Designing a nanobody against PilZ

How do you get a nanobody to hold a surface where greasy side chains sit among charged groups and open loop backbone? Covering the nonpolar parts releases water, but any polar group buried along the way needs a new partner. That is the problem at this site on the pilus assembly protein PilZ from Gammaproteobacteria.

The target sequence is: MLTKSDNRNYFRMMVNASVKLMINHPEVGRELDGICRDLSASGMSVDVDEPLEMGTLINVRLESANASVPPLDATAKVMRCSQEQEDCYQLGLAFIEMN

The starting nanobody is: QVQLQESGGGLVQPGGSLRLSCAASGFTSSIIMERWYRQAPGEEREFVAFIFVSLGITNYADSVKGRFTISRDNGKNTLYLQMNSLKPEDTAVYFCVADLVGLRESWGQGTQVTVSS

Folding the sequences together gives this model.
Amino acid sequence: MLTKSDNRNYFRMMVNASVKLMINHPEVGRELDGICRDLSASGMSVDVDEPLEMGTLINVRLESANASVPPLDATAKVMRCSQEQEDCYQLGLAFIEMN
Amino acid sequence: QVQLQESGGGLVQPGGSLRLSCAASGFTSSIIMERWYRQAPGEEREFVAFIFVSLGITNYADSVKGRFTISRDNGKNTLYLQMNSLKPEDTAVYFCVADLVGLRESWGQGTQVTVSS
């Protein structure tokens, strides 16, 4: 799971968790459902069924099943979008701030 | 900035237990992940465990799996390492580390754990 791209990014976690994406620009208020595949201190990769443009700002939220553990709630930017299959895109998201 | 202060280290016999604490202060809302590292004399720092603050996801080095438990009290911004079944090989200075969104990681000063008869 570890990579060599950045010491802060050595600790990537494989998850398979539903994530809610809310697009801030250009389609303010539009929601998109996805599956978070991995998660690190600097960002996440998310599978979605439609592409997003590079640079799109989104709010991401992953709920915890345990109420005593906080959800992930953050603002992120789309840094990559690649098509994996028909109607299957992998987004690379970089965290900008925790909400 | 985030400041980290470890405590709870000490001298313990083989098979014993210790609980380390790491209190975080400052802009703690930027903390996304916390880790424990250790460094024995003459050795490089070695990963021990991490916790992702949201979601509570954890992982451990193989050498401590089943004996050590990382946890966090989010209300107190305090990271813990429960160390059971301690061995002489666990002797080291233990450091807590906070990963921050948009900032460099922060390190504590370390707390000494010595496992010896």
């Amino acid at each position: 799971m570890l990579t060599k791209s950045d010491n802060r990014n050595y600790f990537r976690m494989m998850v398979n968790a539903s994530v809610k994406l809310m697009i801030n620009h250009p389609e303010v208020g539009r929601e998109l459902d996805g599956i978070c595949r991995d998660l690190s201190a600097s960002g996440m990769s998310v599978d979605v069924d439609e592409p997003l443009e590079m640079g799109t700002l989104i709010n991401v939220r992953l709920e915890s099943a345990n109420a005593s553990v906080p959800p992930l709630d953050a603002t992120a930017k789309v840094m990559r979008c690649s098509q994996e299959q028909e109607d299957c895109y992998q987004l690379g998201l970089a965290f900008i701030e925790m909400n | 900035q985030v400041q980290l202060q470890e405590s709870g280290g000490g001298l313990v016999q083989p098979g014993g237990s210790l609980r380390l604490s790491c209190a975080a202060s400052g802009f703690t809302s930027s903390i996304i992940m916390e880790r424990w590292y250790r460094q024995a004399p003459g050795e490089e720092r070695e990963f021990v465990a991490f916790i992702f603050v949201s979601l509570g996801i954890t992982n451990y080095a193989d050498s401590v799996k089943g004996r050590f438990t990382i946890s966090r009290d989010n209300g107190k911004n305090t990271l813990y390492l429960q160390m059971n079944s301690l061995k002489p090989e666990d002797t080291a200075v233990y450091f807590c580390v906070a990963d921050l969104v948009g900032l460099r990681e922060s390190w504590g000063q370390g707390t000494q754990v010595t496992v010896s008869s």

Numbering runs sequentially along each chain, with no antibody scheme. All structures and outcomes here come from computational prediction, and none is confirmed by experiment. Each mutant is made from, and compared with, the best design so far, which I call the reference.

The first mutant combines Ser54Asp and Gly56Pro, and after these substitutions the predicted affinity is far lower. In the binder's CDR2, Ser54 hydrogen bonds to the backbone of target Pro71 and rests against Leu72, while Gly56 only grazes target Val69. The mutant has no reliable bound pose. Aspartate cannot donate a hydrogen bond as serine does, and proline restricts the shape of a loop, so either could be responsible.

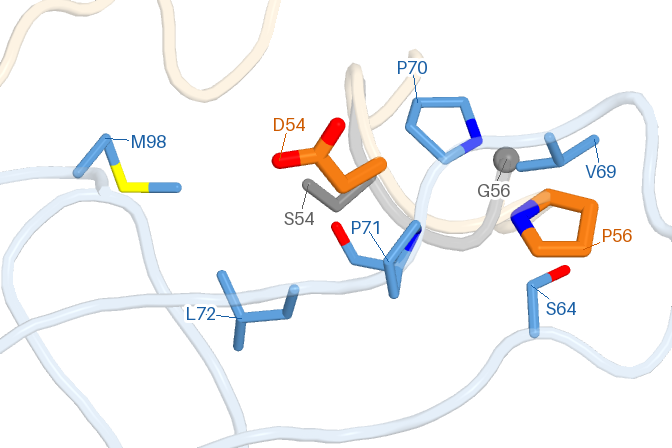
Ser54Asp and Gly56Pro near target Val69, Pro71 and Leu72, with old side chains in gray, new ones in orange and target residues in blue. Dashes in these pictures mark polar contacts in a single prediction; the description keeps to bonds found in a majority of the models.

With Gly56Glu alone, the binder is predicted to underperform the reference. Glycine has only that glancing contact with target Val69 to lose, yet the glutamate version cannot be placed with confidence. The contacts explain little here, though the CDR2 turn may need glycine's flexibility or small size.

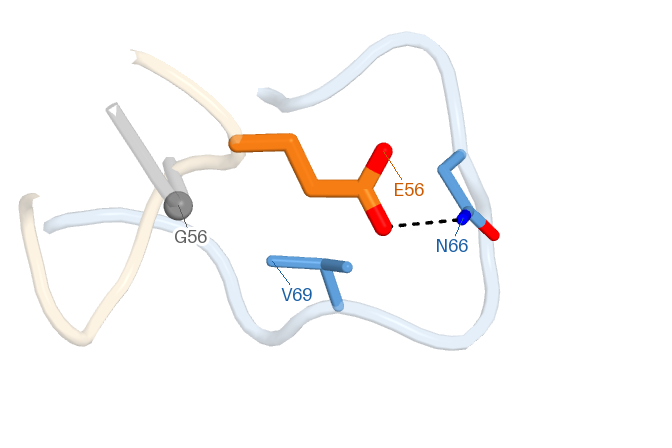
Gly56Glu beside target Asn66 and Val69.

Under Arg35Asp plus Gly102Arg, interaction with the target is expected to be favored. Arg35 in CDR1 lies against target Phe11, whereas Asp35 forms a salt bridge with target Lys4. In CDR3, position 102 goes from brushing target Arg8 to brushing Phe95 and Ile96. The binder's framework also joins in, with Tyr37 meeting target Lys4 and Arg45 touching target Thr3 and hydrogen bonding to its backbone, although binder Leu100 loses a backbone hydrogen bond to target Arg8. Reversing the charge at 35 plausibly helps to bring in the target's N-terminal segment, but neither substitution is tested alone. Both carry forward into the new reference.

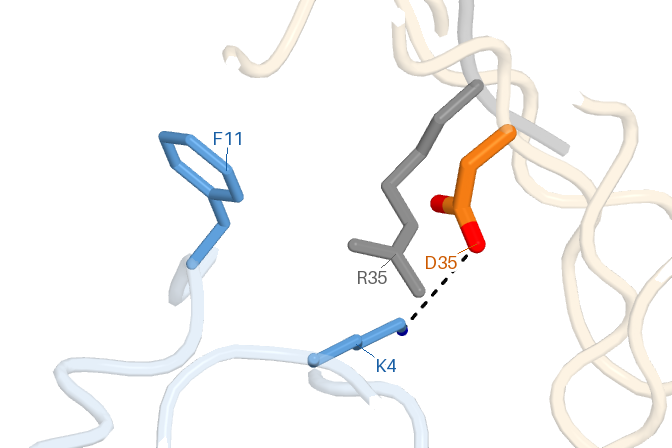
Arg35Asp with target Lys4 and Phe11.

Modeling suggests that with Met33Ile and Phe52Ser the binder loses a great deal of affinity. In the reference, Met33 of CDR1 touches target Ala41, and Phe52 of CDR2 sits against target Met13, Leu39 and Phe95. No dependable complex emerges for the mutant. Serine would leave much of that nonpolar patch uncovered, though the branched isoleucine might also fit badly where a flexible methionine lies.

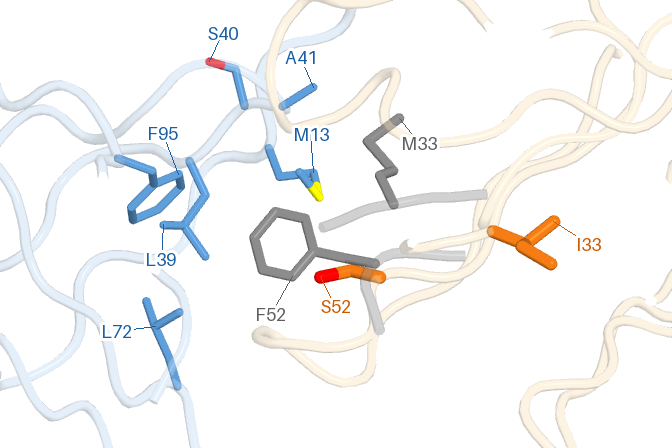
Phe52Ser and Met33Ile facing target Met13, Leu39, Ala41 and Phe95.

Phe52Tyr leaves the binder's predicted hold far looser than that of the reference. The ring that meets target Met13, Leu39 and Phe95 gains just one hydroxyl, and the binding mode becomes uncertain. My reading is that this hydrophobic spot offers either no room for the extra oxygen or no partner to repay its loss of water.

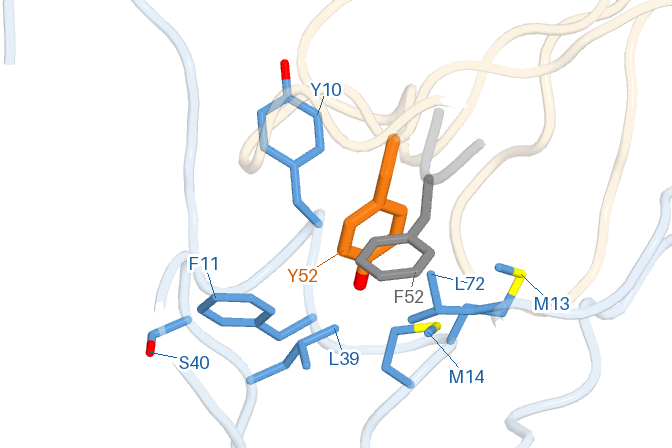
Phe52Tyr among target Phe11, Met13, Leu39 and Leu72.

The bottom line on Ser29Ile with Ser54Val is much poorer predicted binding. Ser29 in CDR1 hardly reaches target Met98, while Ser54 has its hydrogen bond to the backbone of target Pro71. The mutant's pose is too doubtful to give new contacts. Valine has no hydroxyl to keep that bond, which makes it the likelier culprit, but Ile29 cannot be cleared.

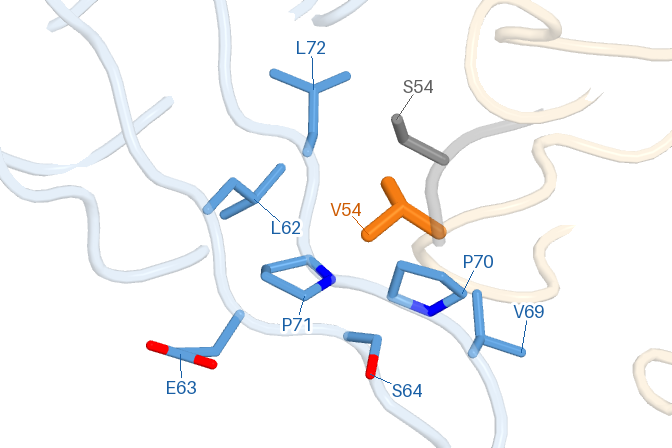
Ser54Val next to target Pro70, Pro71 and Leu72.

After Leu103Ile, the computed affinity is about the same. Leu103 in CDR3 leans on target Ser42, whereas isoleucine keeps no consistent contact, and elsewhere binder Ser30 picks up target Met98. The leucine's contact therefore seems to be worth little. The reference stays as it is.

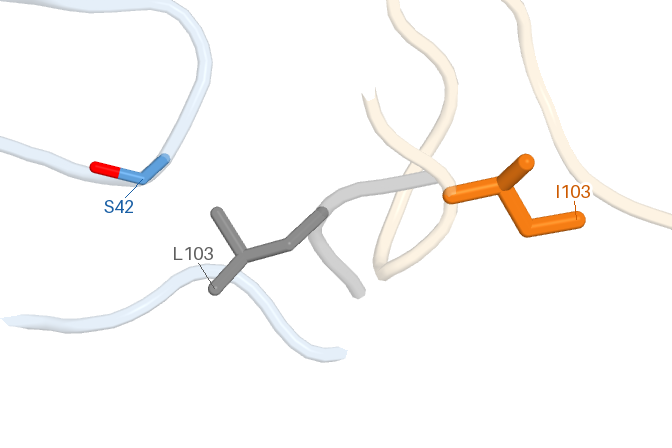
Leu103Ile beside target Ser42.

Carrying Ser54Asp and Val97Ile, the binder is predicted to fall far short of the reference. Val97, at the base of CDR3, only skims target Lys4, and Ser54 engages target Pro71 and Leu72. The mutant settles into no trustworthy arrangement. Suspicion falls on the loss of Ser54 again, though a second substitution still clouds the comparison.

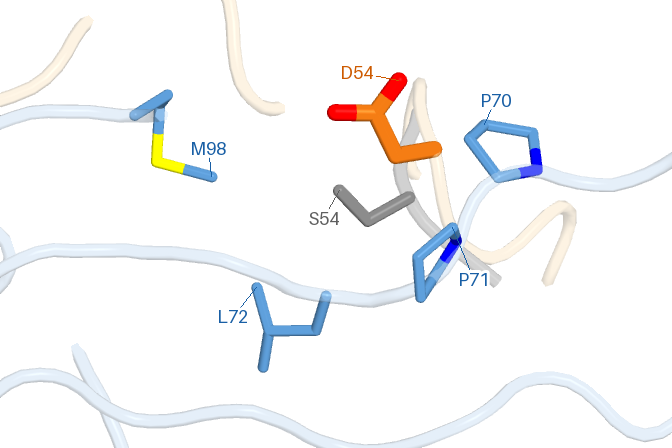
Ser54Asp with target Pro70, Pro71, Leu72 and Met98.

Under Leu103Arg, the modeled interaction is essentially unaffected. Arginine keeps the contact with target Ser42 and extends to Tyr10. Meanwhile binder Arg45 stops packing against target Thr3, and binder Trp107 loses a hydrogen bond to the backbone of target Leu2. The gains and losses may cancel, or the position may be exposed enough to take very different side chains. The substitution is not kept.

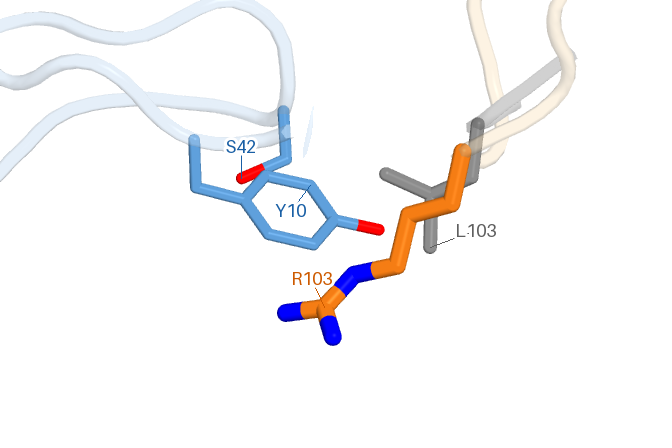
Leu103Arg with target Tyr10 and Ser42.

Upon Ile32Arg, modeling points to a large loss of affinity. Ile32 in CDR1 nestles against target Ala41, Phe95 and Met98, and with arginine there is no convincing docked structure. All three neighbors are nonpolar, so a long, charged side chain probably brings both crowding and an uncompensated charge.

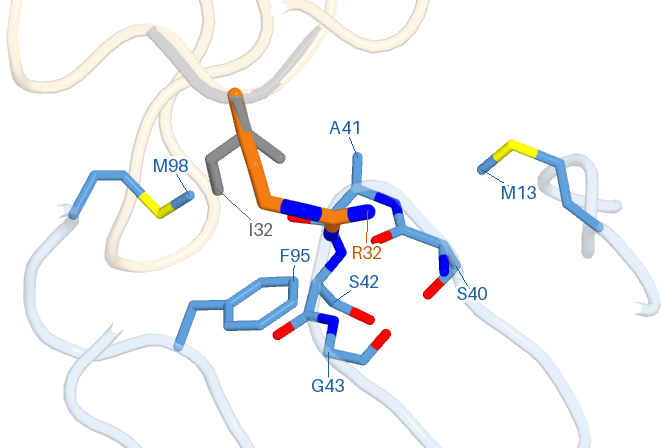
Ile32Arg facing target Ala41, Phe95 and Met98.

Val101Lys makes the predicted grip on the target much looser. Val101 in CDR3 lies along the target strand carrying Ile96, Glu97 and Met98, while the lysine mutant's placement is unresolved. You might expect lysine to pair with Glu97, but a nearby acid does not guarantee a salt bridge. The position appears to need compact, nonpolar packing against the strand.

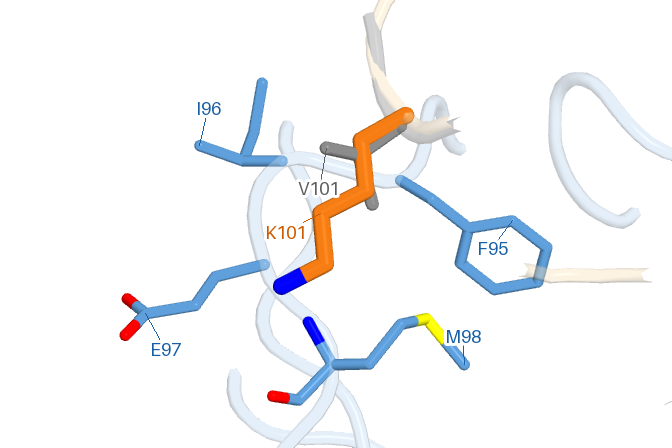
Val101Lys alongside target Phe95, Ile96, Glu97 and Met98.

For Asp35Gly with Phe50Leu, the verdict is far poorer computed binding. In the reference, Asp35 pairs with target Lys4, and Phe50 in CDR2 covers target Phe11 and Met13. The mutant gives no credible pose. Glycine removes the charge and leucine removes the flat aromatic face, and their costs cannot be separated.

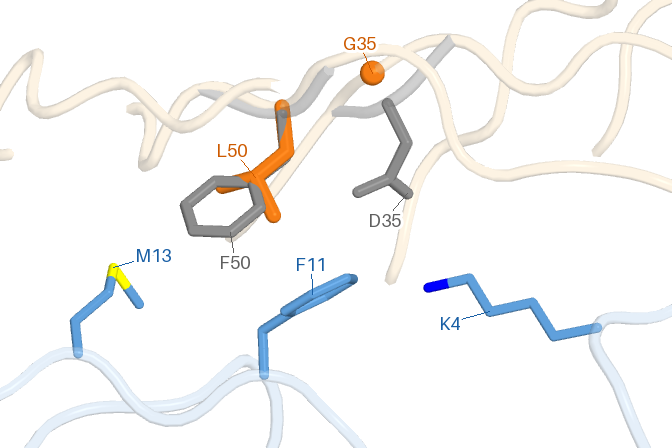
Phe50Leu and Asp35Gly with target Lys4, Phe11 and Met13.

After Leu55Asp, the predicted affinity is much lower. Leu55 in CDR2 fits among target Leu62, Ser64, Pro71 and Leu72, and its backbone hydrogen bonds to that of target Pro70. With aspartate, the complex is no longer well defined. A short carboxylate is probably costly to bury between two leucines, and losing the packing may unseat the backbone bond as well.

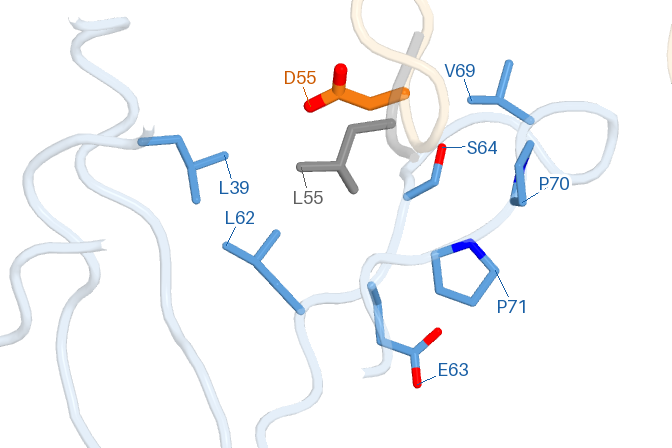
Leu55Asp among target Leu62, Ser64, Pro70 and Pro71.

With Leu103Asp, the binder is predicted to outperform the reference. The leucine's contact with target Ser42 goes, and aspartate has no steady partner in this model. The gains appear elsewhere, as binder Tyr37 meets target Phe11 and binder Glu105 hydrogen bonds to the backbone of target Lys4. An acid might suit a target that presents Lys4 and Arg8, but arginine at 103 carries no clear penalty, so charge alone is an incomplete explanation. A small adjustment of CDR3 is also possible. Asp103 joins the reference.

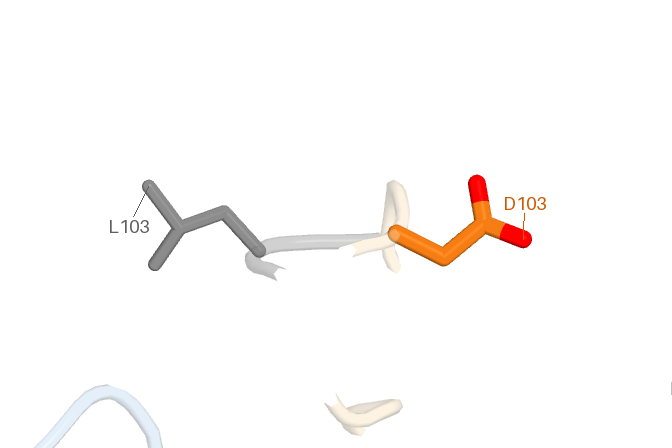
Leu103Asp, with no target residue near enough to be drawn.

Under Leu55Tyr plus Glu105His, interaction is expected to be strongly disfavored. Leu55 occupies its niche by target Leu62 and Leu72, and Glu105 in CDR3 both touches target Lys4 and bonds to its backbone. Neither replacement can be positioned reliably. Tyrosine may be too bulky for the niche, and histidine gives up a negative charge beside a lysine, so either or both could matter.

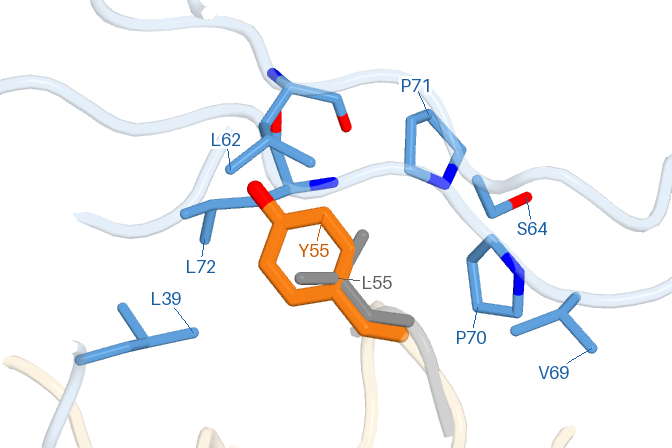
Leu55Tyr among target Leu62, Ser64, Pro71 and Leu72.

Modeling indicates that Asp35Leu with Phe52Trp costs the binder much of its affinity. Beforehand, Asp35 bridges to target Lys4 and Phe52 contacts target Met13, Leu39 and Leu72. Afterward, the binding geometry is in doubt. Leucine cannot make the salt bridge, and tryptophan may overfill a site that already disfavors tyrosine, but the share due to each is unknown.

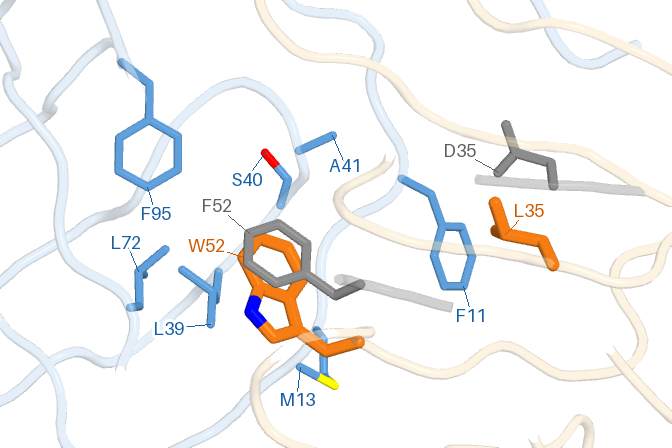
Phe52Trp and Asp35Leu with target Phe11, Met13, Leu39 and Leu72.

Met33Tyr together with Glu105Ile leaves the modeled hold far weaker. Met33 lies against target Phe11 and Ala41 in the reference, Glu105 engages target Lys4, and the mutant yields no interface worth interpreting. A rigid ring may not fit where methionine bends, and isoleucine cannot supply glutamate's hydrogen bond. Neither position is changed alone, so both explanations are tentative.

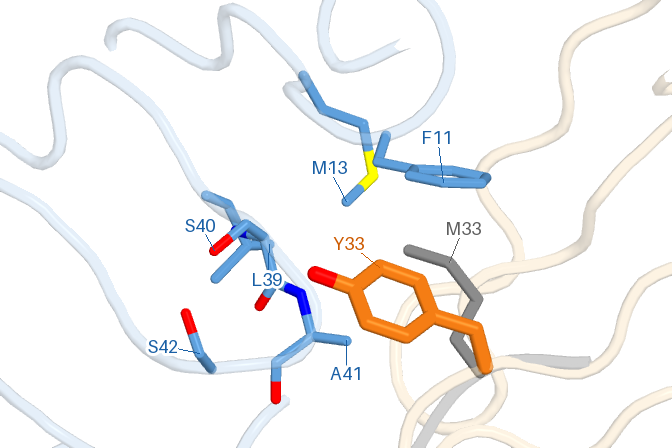
Met33Tyr near target Phe11, Met13 and Ala41.

The bottom line on Ser54Asp by itself is far poorer predicted binding. The serine's bond to the backbone of target Pro71 and its contact with Leu72 give way to an undetermined pose. This substitution is thus enough to cause a loss like those of the two double mutants containing it, although that does not clear their other substitutions. Aspartate and valine both lack a side-chain donor, which fits the idea that the hydroxyl is what matters.

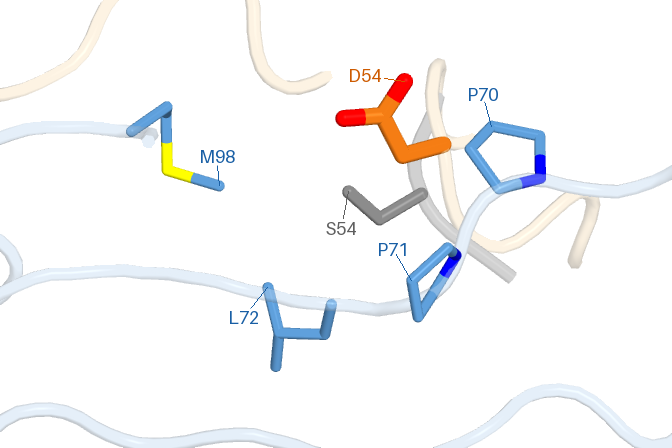
Ser54Asp beside target Pro70, Pro71 and Leu72.

After Ile32Val, the predicted affinity is higher. Valine touches the same target residues as isoleucine, namely Ala41, Phe95 and Met98, while binder Tyr37 loses its contact with target Phe11. These contacts do not explain the gain. Perhaps a side chain one carbon smaller seats more easily in a tight nonpolar space, which would also fit the result with arginine. Val32 is kept.

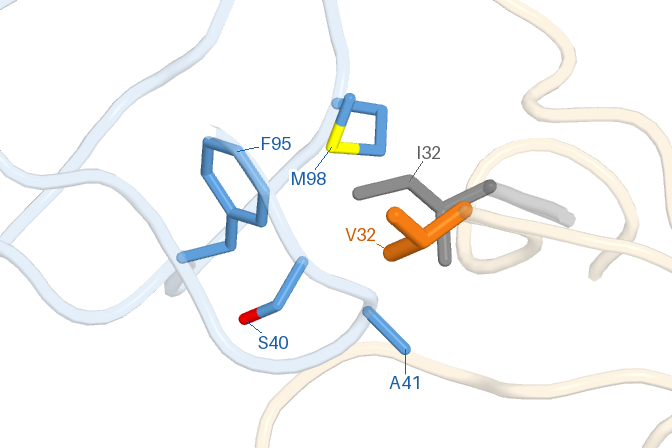
Ile32Val with target Ser40, Ala41, Phe95 and Met98.

The best design overall carries Ile32Val, Arg35Asp, Gly102Arg and Leu103Asp, and it is predicted to bind far better than the starting nanobody. Its sequence is: QVQLQESGGGLVQPGGSLRLSCAASGFTSSIVMEDWYRQAPGEEREFVAFIFVSLGITNYADSVKGRFTISRDNGKNTLYLQMNSLKPEDTAVYFCVADLVRDRESWGQGTQVTVSS

Its interface is modeled with confidence, and some details differ from the intermediate models. Binder Arg102 now makes a backbone-to-backbone hydrogen bond with target Phe95, binder Asp103 hydrogen bonds to target Ser42, and binder Glu105 forms a salt bridge with target Arg8. The bridge from binder Asp35 to target Lys4 is no longer among the contacts, so I would not treat it as essential.

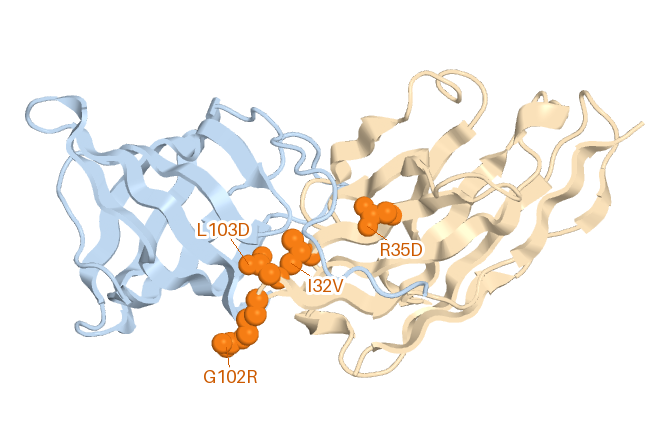
The whole final complex, with the target in pale blue, the binder in pale orange and the side chains that differ from the start as orange spheres.

So what does PilZ want from a binder? The predictions favor a closely fitted nonpolar core. That means phenylalanine at binder position 52 against target Met13 and Leu39, leucine at 55 between target Leu62 and Leu72, valine at 32 against target Ala41, Phe95 and Met98, and valine at 101 along the target strand from Phe95 to Met98. They also favor Ser54 as a small hydrogen bond partner for the target backbone, and glycine at 56. Binder Met33, Phe50 and Glu105 are sensible to keep, though the evidence for them comes only from double mutants.

Charge is better placed outside that core, where the predictions favor Asp103 and the combination of Asp35 with Arg102. They argue against charged replacements like those tried at 32, 54, 55, 56 and 101, against removing the hydroxyl at 54, and against adding even a hydroxyl to the ring at 52.